# Nanobody variants against a Lachnoclostridium NTF2 family protein

The target was a nuclear transport factor 2 (NTF2) family protein from Lachnoclostridium. Its site spanned helices, strands and loops, mixing hydrophobic and charged side chains.

Target sequence: MLHTFIKDYYNTISFDRVEEWKEEALRDFFVRNAILFEYKDGIYHRKTIEEYVSEFTSLIKFHPECFEKGFQEKQVSVKIIENDIGMLVSSEYEKCYRISGKEIKEYGINNMSIVKEEGILKIACLIC

Starting nanobody: QVQLAESGGGLVQPGGSLRLSCSASGGISSFYIMGWYRQAPGKQRELVASINLKDDDATNYADSVKGRFTISRDNVEKRVYLEMNNLKPEDTAVYYCNAVRGISFYWGQGTQVTVSS

Numbering runs sequentially along each chain rather than by an antibody scheme. All structures and outcomes came from prediction, and none was measured.

In the starting design, the first reference, CDR3 residue Ile103 lay against target Leu59, Phe67, Phe71 and Tyr97, and its neighbor Phe105 against target Glu55 and Leu59. CDR2 residues Ser50 and Asn52 hydrogen-bonded to target His63 and Glu65, respectively.

## Variant 1

Tyr32Asp in CDR1, with Ser104Asn and Tyr106Arg in CDR3, ranked worse than the reference. Binder Tyr32 had rested on target Cys66 and Ile99, while the other two residues only grazed target Lys40 or Asp41. The variant could not be placed reliably, so the cause stayed unclear.

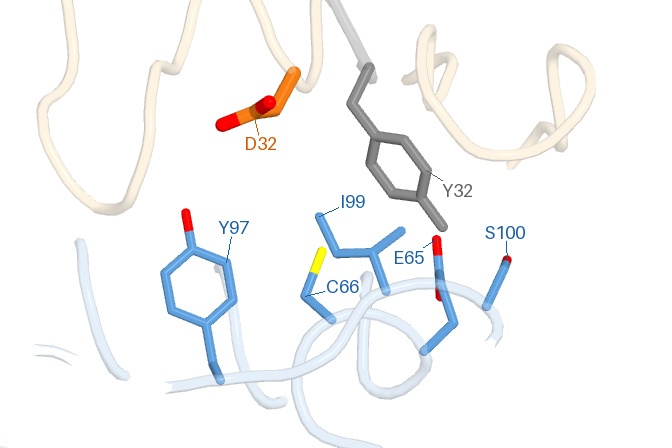
Tyr32Asp near target Cys66 and Ile99, with the old side chain gray, the new one orange and target residues blue. Here and below, any dashes link polar atoms that lie close in one sampled model; the text follows the consensus of the predictions, so the two can differ.

## Variant 2

The CDR3 mutations Gly102Gln and Phe105Lys were predicted to destabilize the complex greatly. Binder Phe105 had covered target Glu55 and Leu59 while its backbone hydrogen-bonded to target Lys40. No dependable pose emerged, but a flexible, charged lysine was plausibly a poor substitute for that ring.

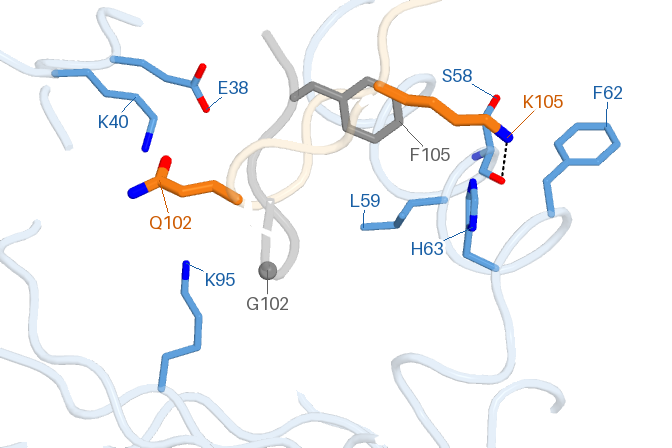
Phe105Lys and Gly102Gln with target Lys40, Leu59 and Lys95.

## Variant 3

Combining Ser50Arg in CDR2 with Gly102Arg and Ser104Asp gave a worse ranking. The new side chains formed salt bridges with target Glu65, Glu106 and Lys40, respectively. However, the pose shifted: despite fresh contacts elsewhere, binder Ile33, Leu47 and Asn52 lost their holds on target His63, Phe62 and Glu65. Charge pairing apparently did not repay the rearrangement.

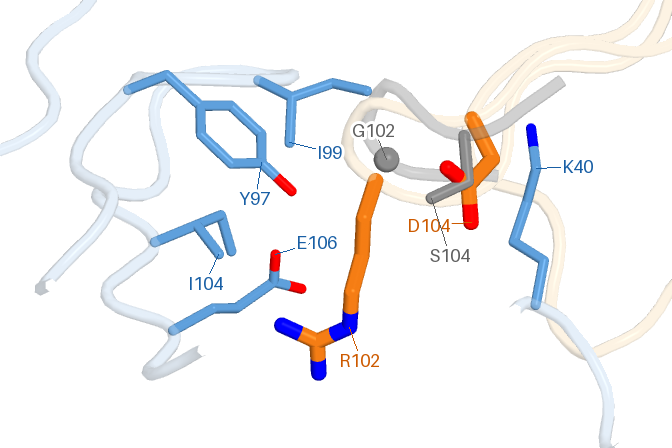
Gly102Arg and Ser104Asp with target Glu106 and Lys40.

## Variant 4

Asp55Leu and Asp56Gly in CDR2, with Ile103Leu in CDR3, were predicted to stabilize the complex. Binder Leu55 gained packing against target Glu65, position 56 still made no lasting contact, and Leu103 kept isoleucine's partners. Removing negative charge near target Glu65 may have helped, as may leucine's shape at 103. All three mutations entered the reference.

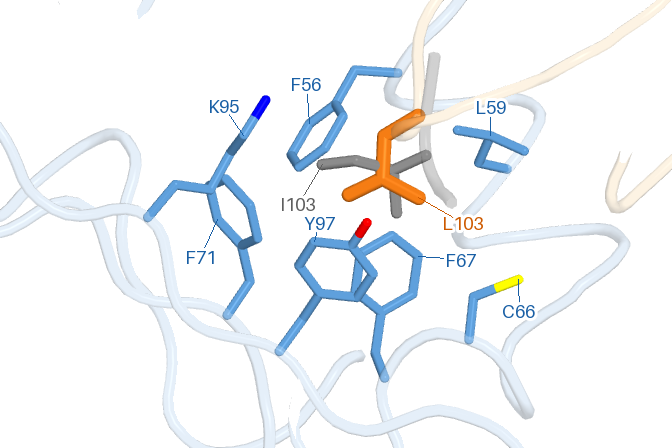
Ile103Leu among target Leu59, Phe67, Phe71 and Tyr97.

## Variant 5

With Gly102Tyr and Phe105Lys, the nanobody ranked far worse than the new reference. Its placement was too uncertain to assign contacts. Binder Gly102 had hardly met the target, and Phe105Lys was shared with variant 2, so suspicion fell on losing the ring against target Leu59.

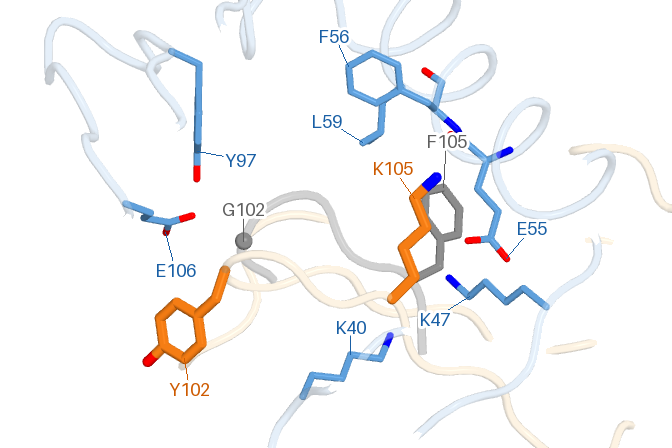
Phe105Lys and Gly102Tyr, laid onto the earlier design's pose, with target Glu55, Leu59 and Glu106.

## Variant 6

Tyr32Ile and Gly102Arg ranked better, and both were carried forward. Binder Ile32 preserved the contact with target Ile99. Where glycine had only skimmed the surface, Arg102 lay along target Glu106, hydrogen-bonded to the backbone of target Tyr107 and used its own backbone to bond with target Lys95. Binder Ser104 also gained a hydrogen bond to target Lys40. Arginine's reach probably contributed.

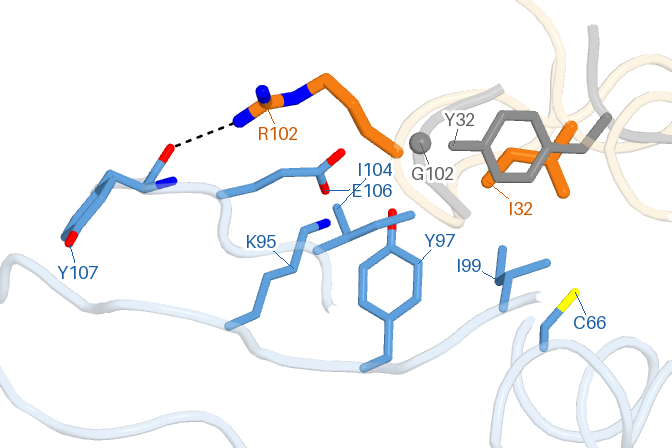
Gly102Arg and Tyr32Ile with target Lys95, Ile99, Glu106 and Tyr107.

## Variant 7

A large destabilization was predicted for the combination examined here.

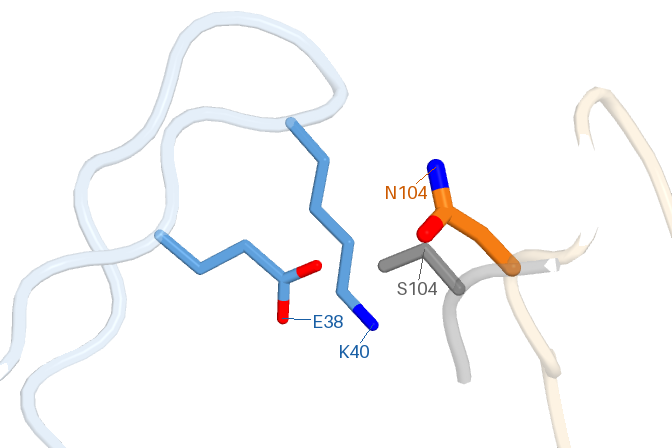
Ser104Asn with target Glu38 and Lys40.

## Variant 8

Leu55Met in CDR2 and Arg101Tyr in CDR3 ranked worse. Methionine kept leucine's contacts with target Glu65 and Ser100 and added Ile99. Tyrosine, however, found no steady partner, whereas binder Arg101 had formed a salt bridge with target Asp41. That loss likely outweighed the extra packing.

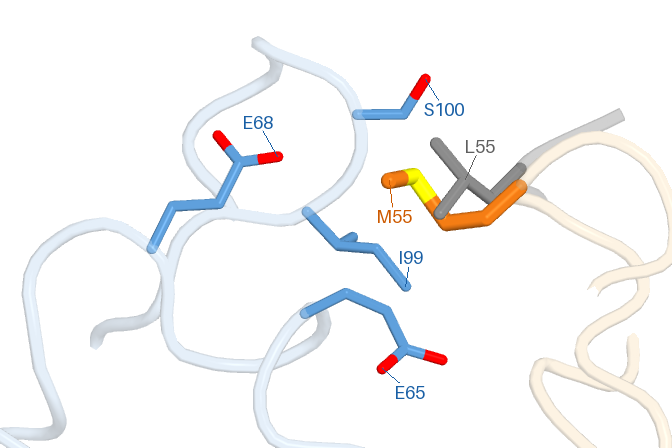
Leu55Met beside target Glu65, Ile99 and Ser100.

## Variant 9

Ser104Ala and Phe105Asn were predicted to destabilize the complex severely. Lacking a hydroxyl, alanine gave up the hydrogen bonds to target Glu38 and Lys40. Asparagine scarcely reached target Glu55 and Leu59, and its backbone no longer bonded to Lys40. Binder Ser50 and Arg102 also lost hydrogen bonds, suggesting that this stretch of CDR3 steadied the wider interface.

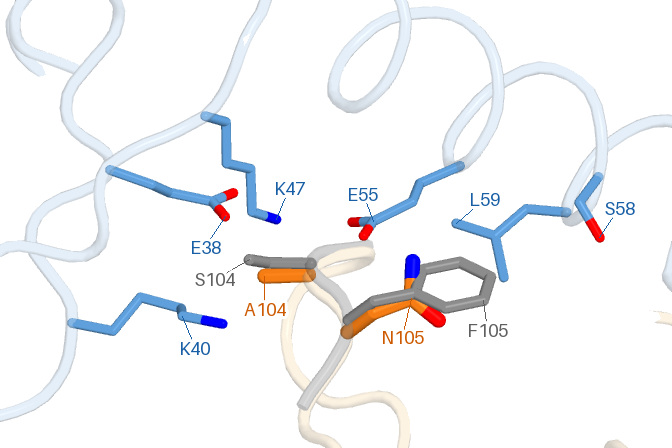
Phe105Asn and Ser104Ala with target Glu38, Lys40, Glu55 and Leu59.

## Variant 10

Ser50Asn and Asn52Gln in CDR2, plus Val100Ser in CDR3, ranked far worse. The original residues had engaged target His63, Glu65 and Leu59, respectively. No trustworthy pose resulted, though longer side chains may have misaligned the hydrogen bonds, and serine would poorly replace valine's nonpolar surface.

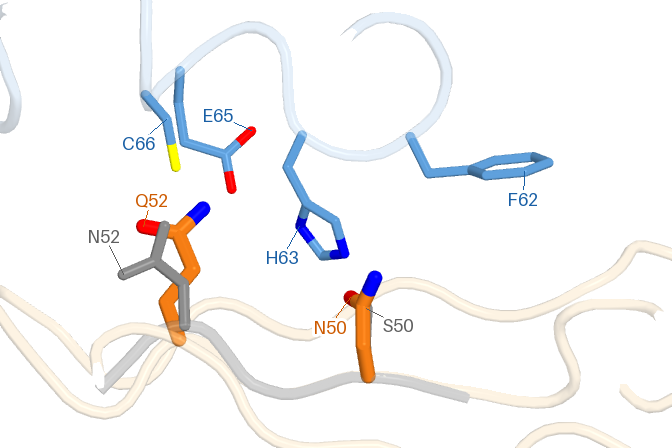
Asn52Gln and Ser50Asn, laid onto the earlier design's pose, with target His63 and Glu65.

## Variant 11

Pairing Arg102Asn with Phe105Asn led to a much worse ranking. Binder Asn102 still touched target Glu106 but lacked arginine's hydrogen bonds. Asn105 kept the backbone bond to target Lys40, yet both it and binder Leu103 lost contact with target Leu59. The backbone bond alone seemed insufficient to seat the loop.

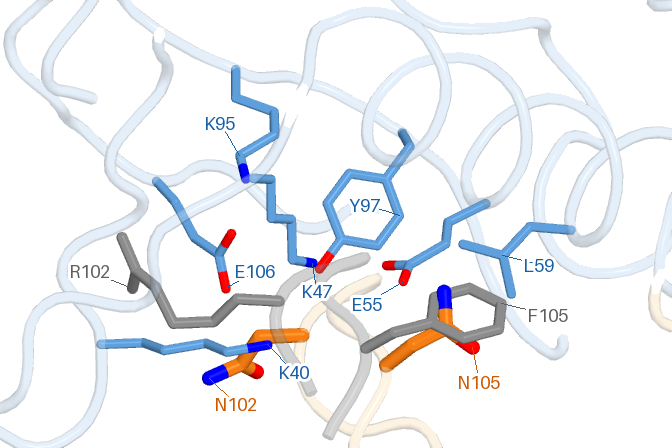
Phe105Asn and Arg102Asn with target Lys40, Leu59 and Glu106.

## Variant 12

Ile32Asp in CDR1 and Ala58Lys in CDR2 were predicted to stabilize the complex, and this variant became the reference. Binder Asp32 still lay against target Ile99, while Lys58 formed a salt bridge with target Glu65 where alanine had made no steady contact. Binder Arg102 exchanged its hydrogen bonds for a salt bridge with target Glu106. Better charge matching was a plausible explanation.

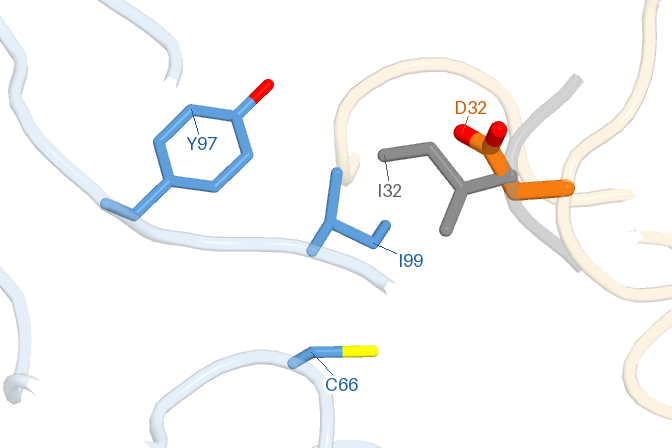
Ile32Asp near target Cys66, Tyr97 and Ile99.

## Variant 13

The variant carrying Ser50Leu, Lys58His and Phe105Arg ranked far worse. The replaced side chains had supplied a hydrogen bond to target His63, a salt bridge with Glu65 and ring packing against Leu59. Without a credible pose, their contributions could not be separated.

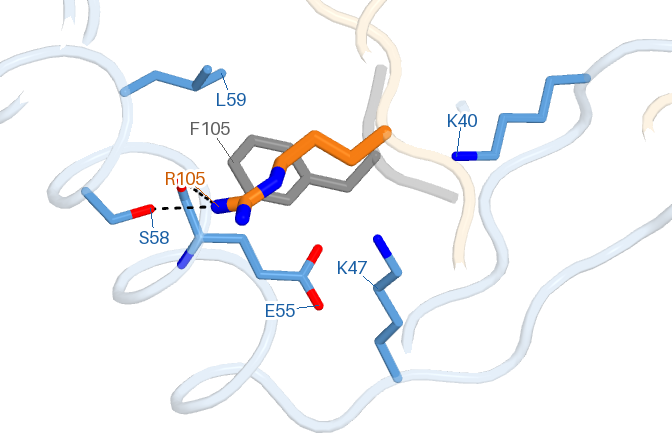
Phe105Arg with target Lys40, Glu55 and Leu59.

## Variant 14

Asp32Glu, Asn52Pro and Leu103Met were predicted to destabilize the complex. Glutamate lost touch with target Ile99, and proline could not reproduce asparagine's hydrogen bonds to target Glu65 and Ser100. Methionine retained target Phe67 and Tyr97 but lost Leu59, Cys66 and Phe71, suggesting that a branched side chain filled this pocket better.

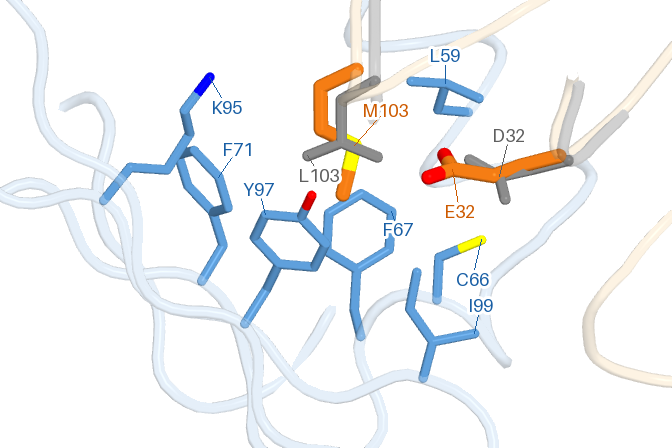
Leu103Met and Asp32Glu with target Phe67, Tyr97 and Ile99.

## Variant 15

Val100Ser and Leu103Asn ranked far worse. Both original residues had pressed against target Leu59, with leucine also meeting the aromatic cluster. The variant's position was uncertain, but burying polar groups on that hydrophobic surface would be expected to carry a cost.

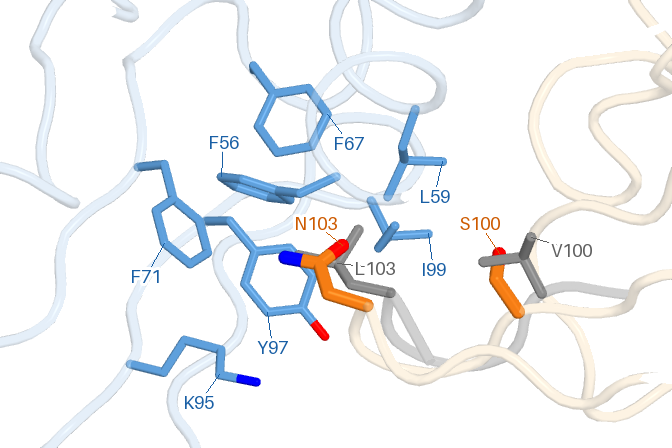
Leu103Asn and Val100Ser with target Leu59, Phe67 and Phe71.

## Variant 16

For Lys58Asn, Arg102Met and Leu103Arg, the prediction was a strongly destabilized complex. No reliable pose was found. The mutations removed the charges paired with target Glu65 and Glu106 and put a charge where leucine had filled the hydrophobic pocket, any of which could have hurt.

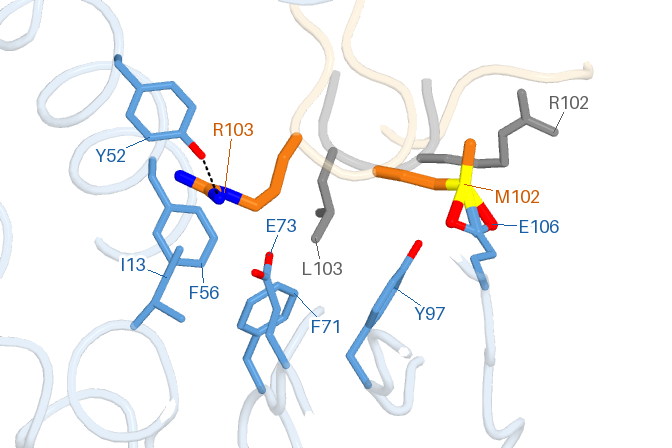
Leu103Arg and Arg102Met with target Phe71, Tyr97 and Glu106.

## Variant 17

Lys54Arg in CDR2 and Phe105His ranked about level with the reference, which was retained. Binder position 54 still only brushed target Ser100. Histidine preserved phenylalanine's contacts and added a hydrogen bond to the backbone of target Glu55, suggesting that a flat ring mattered more here than hydrophobicity alone.

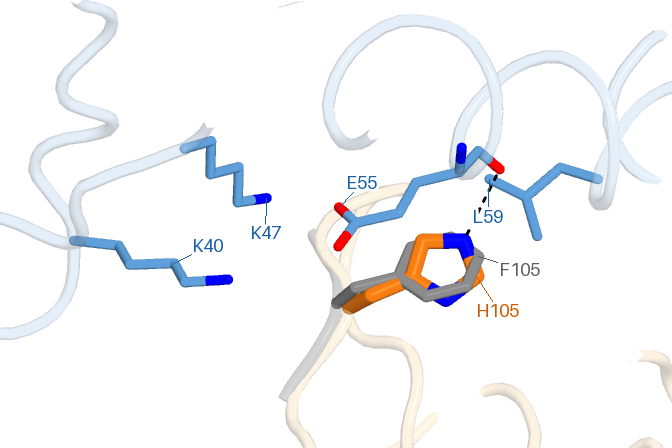
Phe105His with target Lys40, Glu55 and Leu59.

## The final design

Variant 12 was the best overall. It carried Tyr32Asp, Asp55Leu, Asp56Gly, Ala58Lys, Gly102Arg and Ile103Leu and ranked far better than the start, with a moderately confident predicted interface.

Final nanobody: QVQLAESGGGLVQPGGSLRLSCSASGGISSFDIMGWYRQAPGKQRELVASINLKLGDKTNYADSVKGRFTISRDNVEKRVYLEMNNLKPEDTAVYYCNAVRRLSFYWGQGTQVTVSS

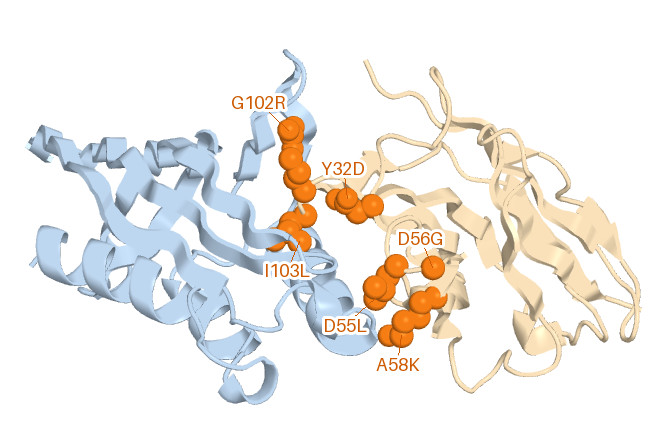
The final complex, with the target pale blue, the binder pale orange and side chains differing from the start as orange spheres.

## What this target wants from a binder

The predictions favored a CDR3 core built around target Leu59 and the neighboring aromatics: nonpolar Val100, a branched hydrophobic residue at 103, and a ring, phenylalanine or histidine, at 105. Around it, they favored positive charges at binder 58, 101 and 102, facing target Glu65, Asp41 and Glu106, respectively. Short polar residues suited binder 50, 52 and 104, hydrogen-bonding to target His63, Glu65 and Glu38.

Because mutations always came in groups, these individual preferences remain inferences. The predictions argued against polar or charged residues at binder 103, losing the ring at 105, enlarging Ser50, placing acids at 55, and adding salt bridges at the price of shifting the pose.